The starting design was a 65-residue minibinder with two helices set against a helical face of 4a-hydroxytetrahydrobiopterin dehydratase from Aspergillus.

Target sequence: MASTNAAQWSEGTDHAEADPLLNTLLQQGWQLNDDANAIRKYFRFNTYTKVMDYANCIAIKSKRANHHSELTLKARSVTVLWTTHVPKGLSMKDLRMAEFCEMAAKEMVLAVEGGQEEECGPCGG

Starting binder sequence: GEEEEDLAEDLRDFPVLFQIMARRLAEIFAAEPADGPEGRRRRARKLRRILKVMMSVLGVDPDDQ

Modelled complex:
Amino acid sequence: MASTNAAQWSEGTDHAEADPLLNTLLQQGWQLNDDANAIRKYFRFNTYTKVMDYANCIAIKSKRANHHSELTLKARSVTVLWTTHVPKGLSMKDLRMAEFCEMAAKEMVLAVEGGQEEECGPCGG
Amino acid sequence: GEEEEDLAEDLRDFPVLFQIMARRLAEIFAAEPADGPEGRRRRARKLRRILKVMMSVLGVDPDDQ
Repeated sequence: MASTNAAQWSEGTDHAEADPLLNTLLQQGWQLNDDANAIRKYFRFNTYTKVMDYANCIAIKSKRANHHSELTLKARSVTVLWTTHVPKGLSMKDLRMAEFCEMAAKEMVLAVEGGQEEECGPCGG
Repeated sequence: GEEEEDLAEDLRDFPVLFQIMARRLAEIFAAEPADGPEGRRRRARKLRRILKVMMSVLGVDPDDQ
């Protein structure tokens, strides 16, 4: 079921600016977490070199923006999560960083098209 | 000072970012040879998009005139 504008925004977020950007990101495969205060996307890559290149690209941007994600790196994937801790919630910084992640995955370090996150069966449960 | 250390750290980041870009450029030239004006326009668009990523990383507003 689509949850397009149910985000738990960080205090001070301009909803008129944020809502269309979030809707675009959701259409691009980003997902809100259960609390709707973070967005997350799984990216698959053909090589570990690309995994590390993508992670470094995000890390350099994060450092310069002074806004850091949770990154989970595996041999062929990077999972990126953005949230804001103070004030707690989803913020414009989160959305702009996710937008950068999309641009990087499409133009700089190519992610695999249609890559689906493998779910560990009952091991997650 | 702190400004000098930030600049030095930024300059250490440039070689990493350039290596990433170089690998991407090699892919574009290998996979999409320029075959006439349409092909050259496709390459140019991809190059502009790569530059947009680079500018975004470096914090440079490409529309700032």

Binder residues V16 and I20 on helix 1, and I50, V53, M54 and V57 on helix 2, covered a largely nonpolar target surface that included C57, I60, F100, M103 and M108. Around it, the binder formed salt bridges with the target's K50, D53, K63 and R64. All structures and binding outcomes here were computed, not measured. Each candidate was built from and compared with the parent, the best design up to that point. Substitutions always refer to the binder.

## Candidate 1

D10N, R24K, E27T and L58M were introduced together. In helix 1, D10 and E27 had formed salt bridges with target R64 and K50, while R24 lay against target E107, M108 and L110 and hydrogen-bonded to the E107 backbone. In helix 2, the L58 backbone had hydrogen-bonded to target R64.

The combination was predicted to impair binding severely. No reliable binding arrangement emerged, so the loss could not be traced to particular contacts.

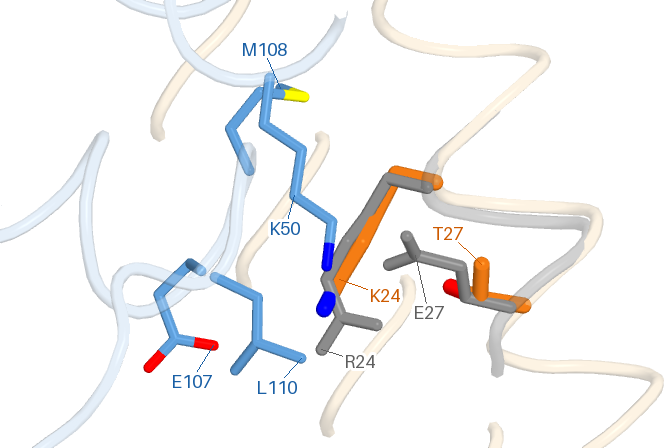
R24K and E27T near target K50, E107, M108 and L110, with old side chains in gray, new ones in orange and target residues in blue. Here and below, any dashes link polar atoms that lie close in one sampled model; the text goes by what most predictions agree on, which may be fewer bonds.

## Candidate 2

I20A and R24Q shortened neighboring side chains on helix 1. I20 had rested on target D53, C57 and M108, and R24 on target E107, M108 and L110.

This candidate underperformed in silico by a wide margin. A20 reached only target D53, Q24 reached only target M108, and binder M54 lost M108. The smaller residues probably left the nonpolar center poorly covered.

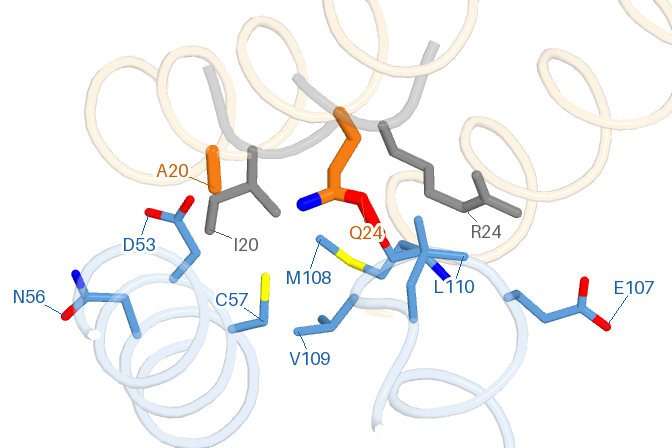
I20A and R24Q with target D53, C57, E107, M108 and L110.

## Candidate 3

D10P and D13E altered acidic positions early in helix 1. D10 had paired with target R64, and D13 had touched target I60 and paired with K63.

Predicted binding was essentially unchanged, and the parent was kept. P10 made no lasting contact, and E13 retained only target I60, suggesting that these salt bridges contributed little.

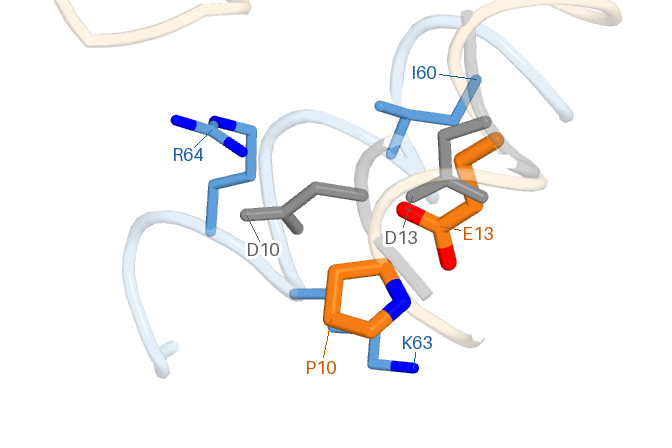
D10P and D13E beside target I60, K63 and R64.

## Candidate 4

D10L removed the carboxylate that paired with target R64. R12E reversed the charge of a helix 1 residue that had no stable target contact.

The pair was predicted to improve binding, and this candidate became the parent. L10 only grazed target R64, while E12 formed a salt bridge with target K63. Replacing arginine with glutamate plausibly suited this positively charged edge, although neither substitution was tested alone.

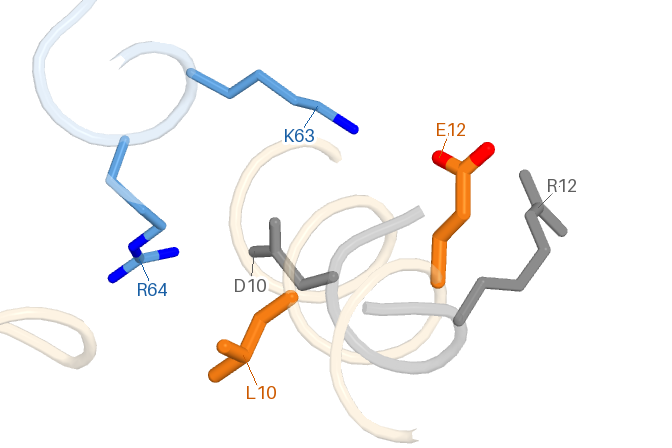
D10L and R12E beside target K63 and R64.

## Candidate 5

E9D shortened a helix 1 residue that now only brushed target K63. D13N neutralized one that lay against target I60 and K63 and formed a salt bridge with the lysine.

The candidate underperformed its parent in silico. D9 gained a salt bridge to target K63, whereas N13 kept only I60. Moving the pairing along the helix may have been a poor exchange, but the contacts did not settle the cause.

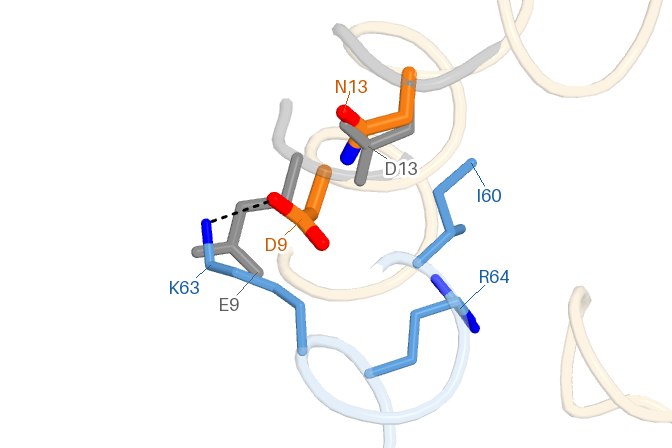
E9D and D13N with target I60, K63 and R64.

## Candidate 6

V53E and V57L changed the central valines of helix 2. V53 had contacted target F100, M103, E107 and M108, and V57 target I60 and F100.

Together they were predicted to impair binding. E53 retained target M103 and M108, while L57 met target K61, F100 and M108 and bonded to R64 through its backbone. Binder I20 and I50 lost target M108, and binder S56 lost its backbone bond to target K61. A carboxylate on a nonpolar patch, beside a bulkier neighbor, may have disturbed the fit.

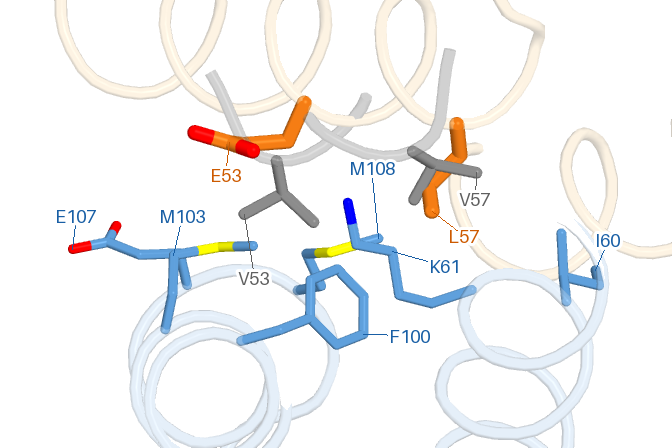
V53E and V57L among target I60, K61, F100, M103, E107 and M108.

## Candidate 7

D13E lengthened the acid beside target I60 and K63, and R49A truncated a helix 2 arginine that leaned on target E107.

In silico, the candidate performed on a par with the parent and was not adopted. E13 formed salt bridges with target K63 and R64, and A49 still touched target E107. The arginine appeared dispensable here, unless the two changes offset each other.

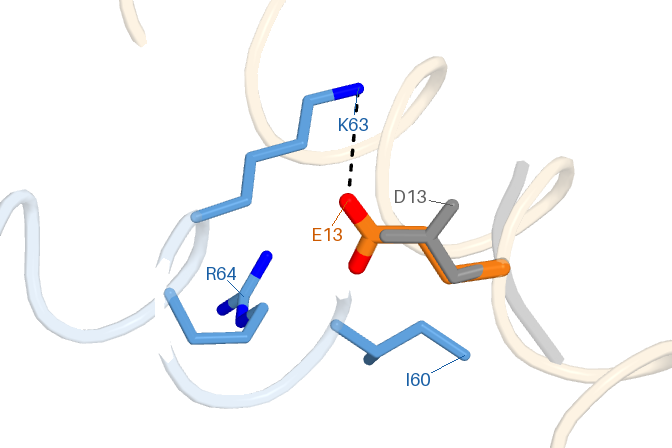
D13E with target I60, K63 and R64.

## Candidate 8

M21F and A31E both fell in helix 1. M21 had only skimmed target M108, and A31 had made no consistent contact.

No appreciable change in binding was predicted, so the parent stood. F21 likewise skimmed target M108, and E31 just reached target L110. Both probably lay too far from the target to add much.

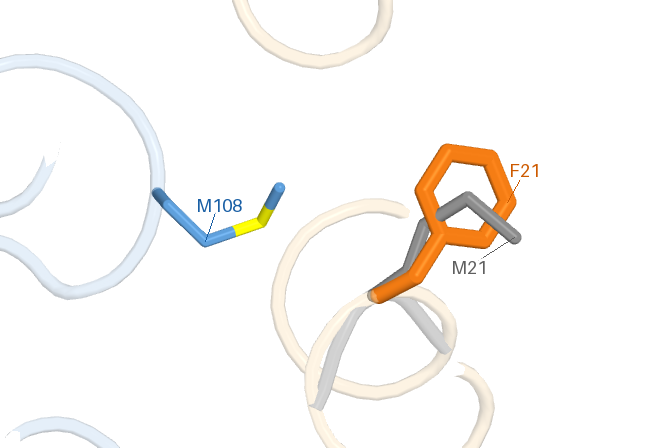
M21F near target M108.

## Candidate 9

E27Y replaced the glutamate paired with target K50, and R49D reversed the charge resting against target E107.

Binding was predicted to be impaired. Y27 found no stable partner, and D49 placed a negative charge close to target E107. Alanine had been tolerated at position 49, so repulsion or the lost K50 salt bridge seemed likelier causes than removal of the arginine.

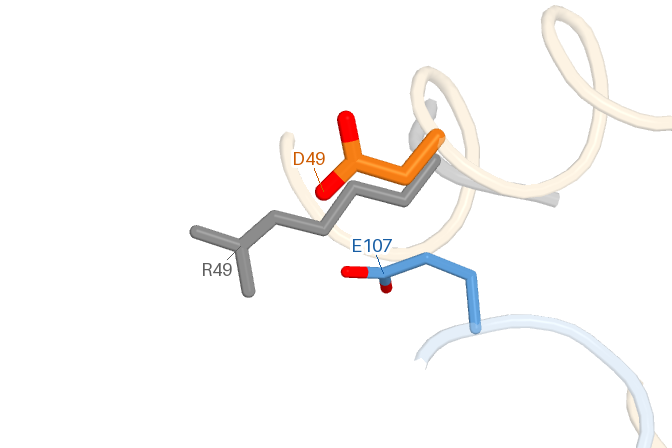
R49D beside target E107.

## Candidate 10

S56D and L58M lay at the end of helix 2. S56 had touched target F100 and hydrogen-bonded to K61 through both backbone and side chain. The L58 backbone had bonded to target R64.

The candidate roughly matched the parent in silico and was set aside. D56 formed a salt bridge with target K61 and touched F100 and M103. The backbone bonds persisted, which may explain the tolerance, since they depend little on side-chain identity.

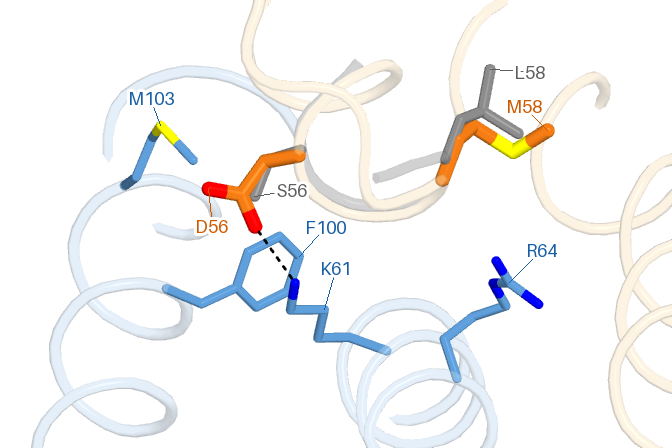
S56D and L58M with target K61, R64, F100 and M103.

## Candidate 11

L10E and L17F replaced helix 1 leucines that had made marginal contact with target R64 and I60, respectively.

These substitutions were predicted to impair binding. E10 restored a salt bridge to target R64. F17 and binder M21 settled against target M108, while binder M54 lost it. The rigid ring may have upset the packing between the helices, and an acid at position 10 did not rescue the candidate.

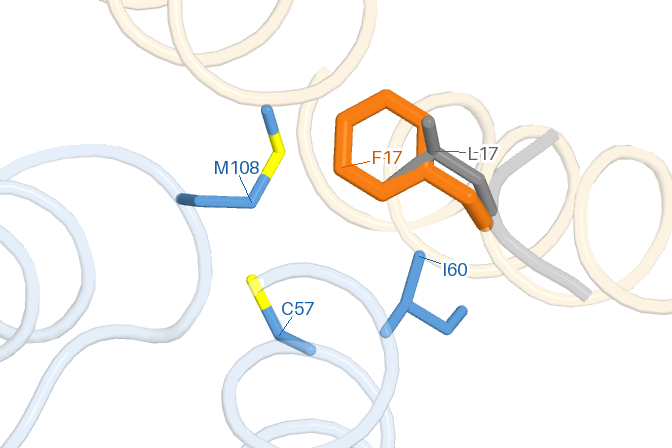
L17F near target C57, I60 and M108.

## Candidate 12

L10A, R24D, E27N and I50L were combined. L10 had grazed target R64, R24 had bonded to the target E107 backbone and covered M108 and L110, E27 had paired with target K50, and I50 had rested on target M108.

A large impairment of binding was predicted. A10 still grazed target R64, but D24 lay near the like-charged target D53, N27 had no stable partner, and L50 scarcely reached target E107 and M108. Binder I20 lost target M108, and binder V53 traded target F100 for A104. Repulsion and thinner nonpolar coverage probably compounded each other.

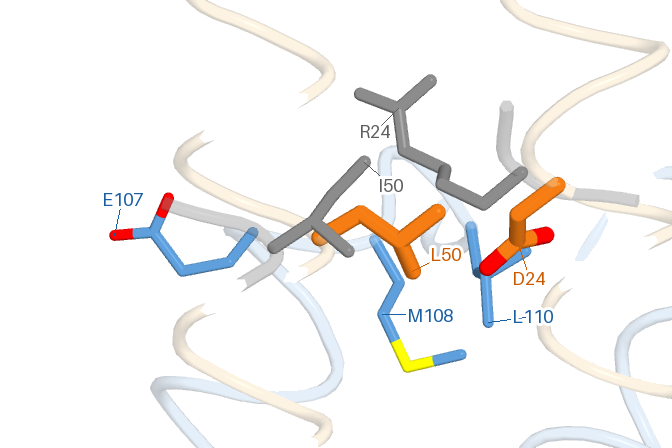
R24D and I50L with target E107, M108 and L110.

## Candidate 13

The substitutions were L10M, R24K, I50V and K52I. L10 had bordered target R64, R24 had spanned target E107, M108 and L110, I50 had touched target M108, and K52 target M103.

The result underperformed in silico. M10 rested on target R64, and K24 and V50 kept target M108, but I52 hardly reached target M103 and binder V53 lost target F100. Lysine preserved arginine's charge without its backbone bond or L110 contact, suggesting that charge alone was insufficient at position 24.

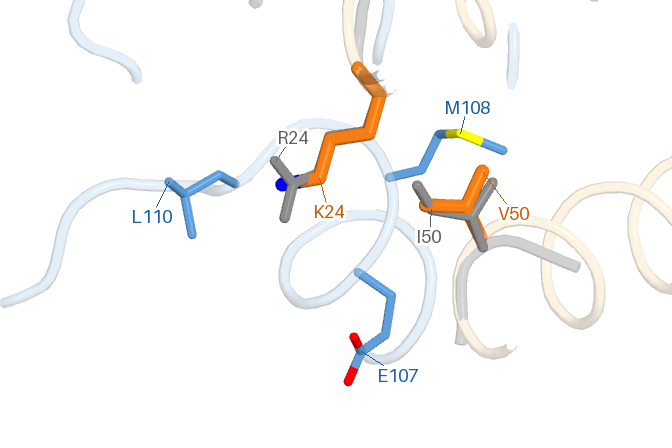
R24K and I50V with target E107, M108 and L110.

## Candidate 14

E9H was combined with V53A, M54S and V57L. E9 had brushed target K63. In helix 2, V53 had spanned target F100, M103, E107 and M108, M54 had touched target M108, and V57 target I60 and F100.

The set was predicted to impair binding. H9 had no stable contact, A53 kept only target M103 and M108, and S54 scarcely met M108. L57 spread over target C57, I60, F100 and M108. As in candidate 6, binder I20 and I50 lost target M108, and binder S56 its backbone bond to target K61. Leucine may have shifted the helix, although position 53 changed both times.

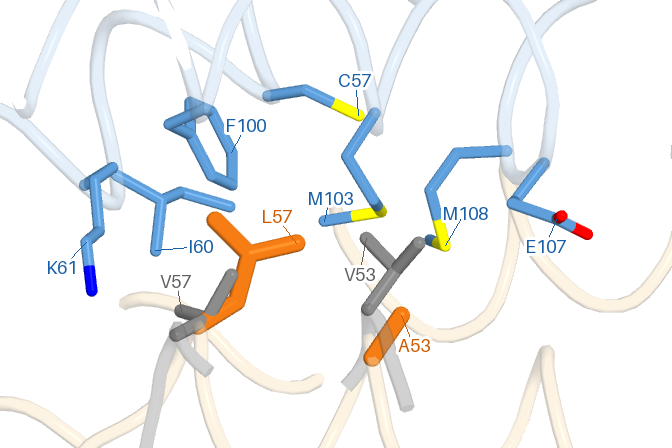
V53A and V57L among target C57, I60, F100, M103 and M108.

## Candidate 15

D13N, I50P, M54L and V57Y were made together. D13 had engaged target I60 and K63, I50 and M54 target M108, and V57 target I60 and F100.

Predicted binding stayed about level, and the parent remained. N13 kept target I60, P50 kept target M108, and L54 only brushed it. Y57 lay against target I60, K61 and F100 and hydrogen-bonded to the C57 backbone and, through its own backbone, to R64. Binder R24 lost its hydrogen bond, and binder S56 its side-chain contacts. Gains and losses may have balanced, but neither bulk at 57 nor a neutral residue at 13 was necessarily harmful.

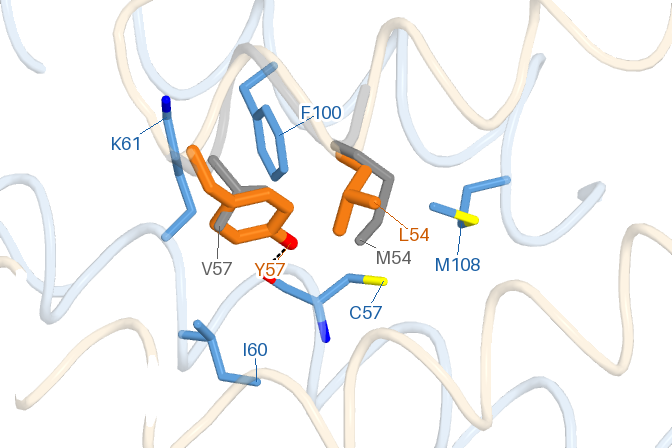
M54L and V57Y with target C57, I60, K61, F100 and M108.

## Candidate 16

V16T added a hydroxyl to a helix 1 residue resting on target N56 and I60. M21R put a charge where methionine had skimmed target M108.

The candidate underperformed markedly in silico. T16 kept the valine's contacts, R21 had no stable partner, and binder L10 moved onto target R64, so contacts alone did not explain the drop. Polar groups may have been costly to bury at the interface or between the binder's helices.

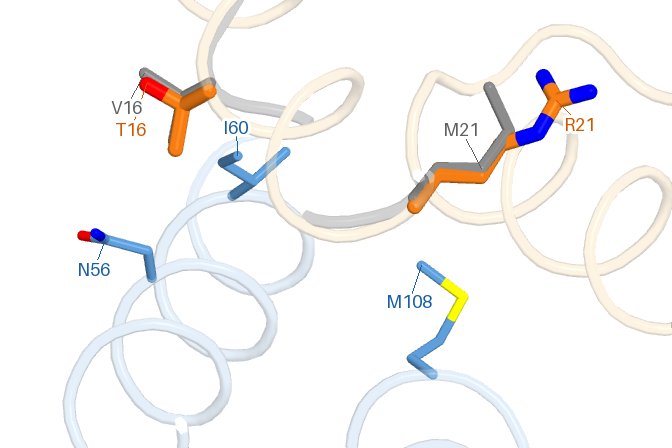
V16T and M21R near target N56, I60 and M108.

## Candidate 17

D6E lengthened a helix 1 residue whose backbone bonded to target R64. R23Q neutralized one that touched target T49 and paired with D53.

The changes were predicted to impair binding. E6 formed a salt bridge with target R64, but Q23 made no lasting contact. The pairing with target D53 was probably worth more than the new one.

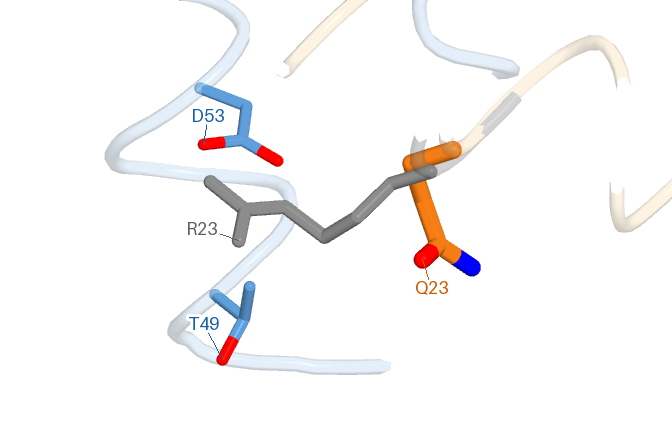
R23Q beside target T49 and D53.

## Candidate 18

L17M, R24Y, A30E and G36S were introduced. L17 had grazed target I60, and R24 had bonded to the target E107 backbone while covering M108 and L110. Neither A30 in helix 1 nor G36 in the loop had a stable target contact.

This candidate outperformed the parent in silico and replaced it. M17 rested on target I60, and Y24 lay across target M108, A111 and V112, while E30 and S36 stayed off the interface. Binder E27 gained target V112, and binder I28 and K46 gained target A111, although binder I20 lost target C57 and M108, and binder I50 lost M108. The aromatic ring plausibly extended the interface along this nonpolar stretch, but its contribution was not isolated.

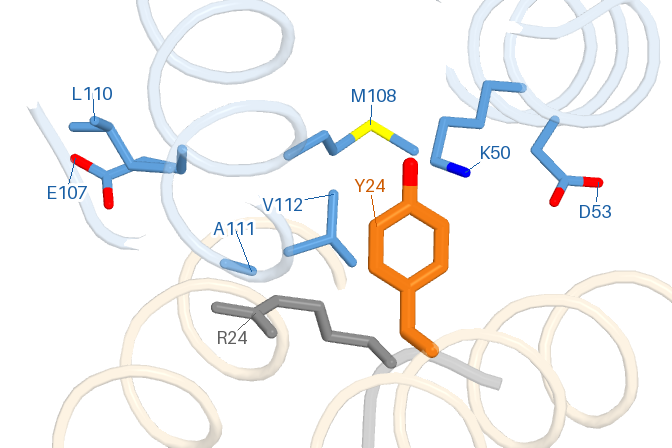
R24Y with target K50, E107, M108, L110, A111 and V112.

## Candidate 19

Y24F removed the hydroxyl from the ring covering target M108, A111 and V112. E27D shortened the acid that paired with target K50 and touched V112.

The pair was predicted to impair binding, and the parent was retained. F24 contacted target K50, M108 and V112 but not A111, while D27 kept the glutamate's contacts. Binder I20 regained target C57, binder I50 reached target M108 and A111, and binder V53 lost M108. Either change may have reseated the helices, though the contacts gave no clear cause.

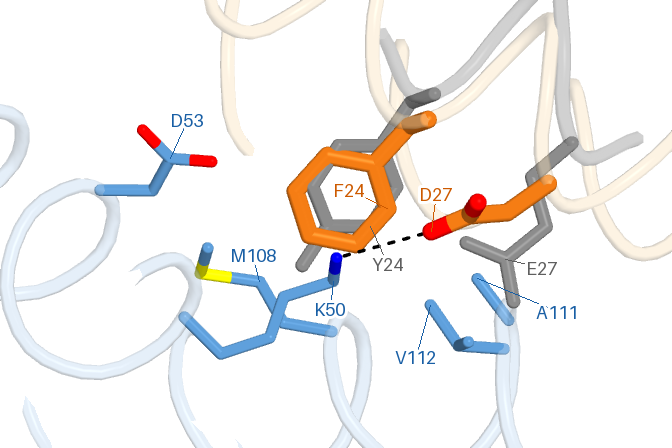
Y24F and E27D with target K50, M108, A111 and V112.

## Final design and target preferences

Candidate 18 was the best design overall, carrying D10L, R12E, L17M, R24Y, A30E and G36S. It had a confidently modelled interface and far outperformed the starting design in silico.

Final binder sequence: GEEEEDLAELLEDFPVMFQIMARYLAEIFEAEPADSPEGRRRRARKLRRILKVMMSVLGVDPDDQ

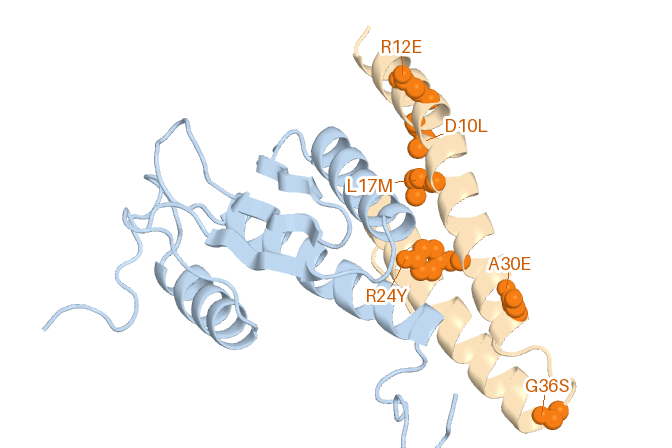
The final complex, with the target in pale blue, the binder in pale orange and side chains that differ from the start as orange spheres.

Although no substitution was tested alone, the predictions favored nonpolar coverage of the target's center. Binder V16, M17 and V57 met target I60, V57 also reached target C57 and F100, and V53 lay on target A104 and M108. Position 24 favored a large side chain, with tyrosine in the best design extending over target A111 and V112 alongside binder I28 and K46.

At the rim, the predictions favored binder R23 opposite target D53 and binder E27 opposite target K50. Binder R49 and K52 paired with target E107, and binder D13 with target K63, although positions 13 and 49 tolerated neutral residues in some combinations. Backbone bonds from binder positions 56 and 58 to target K61 and R64 survived side-chain changes there, and extra salt bridges to those target residues brought no evident gain.

The predictions disfavored combinations that shrank binder positions 20, 24 or 53, added polarity at 16, 21 or 53, removed the charge at 23 or 27, or placed an acid beside the target's D53 or E107.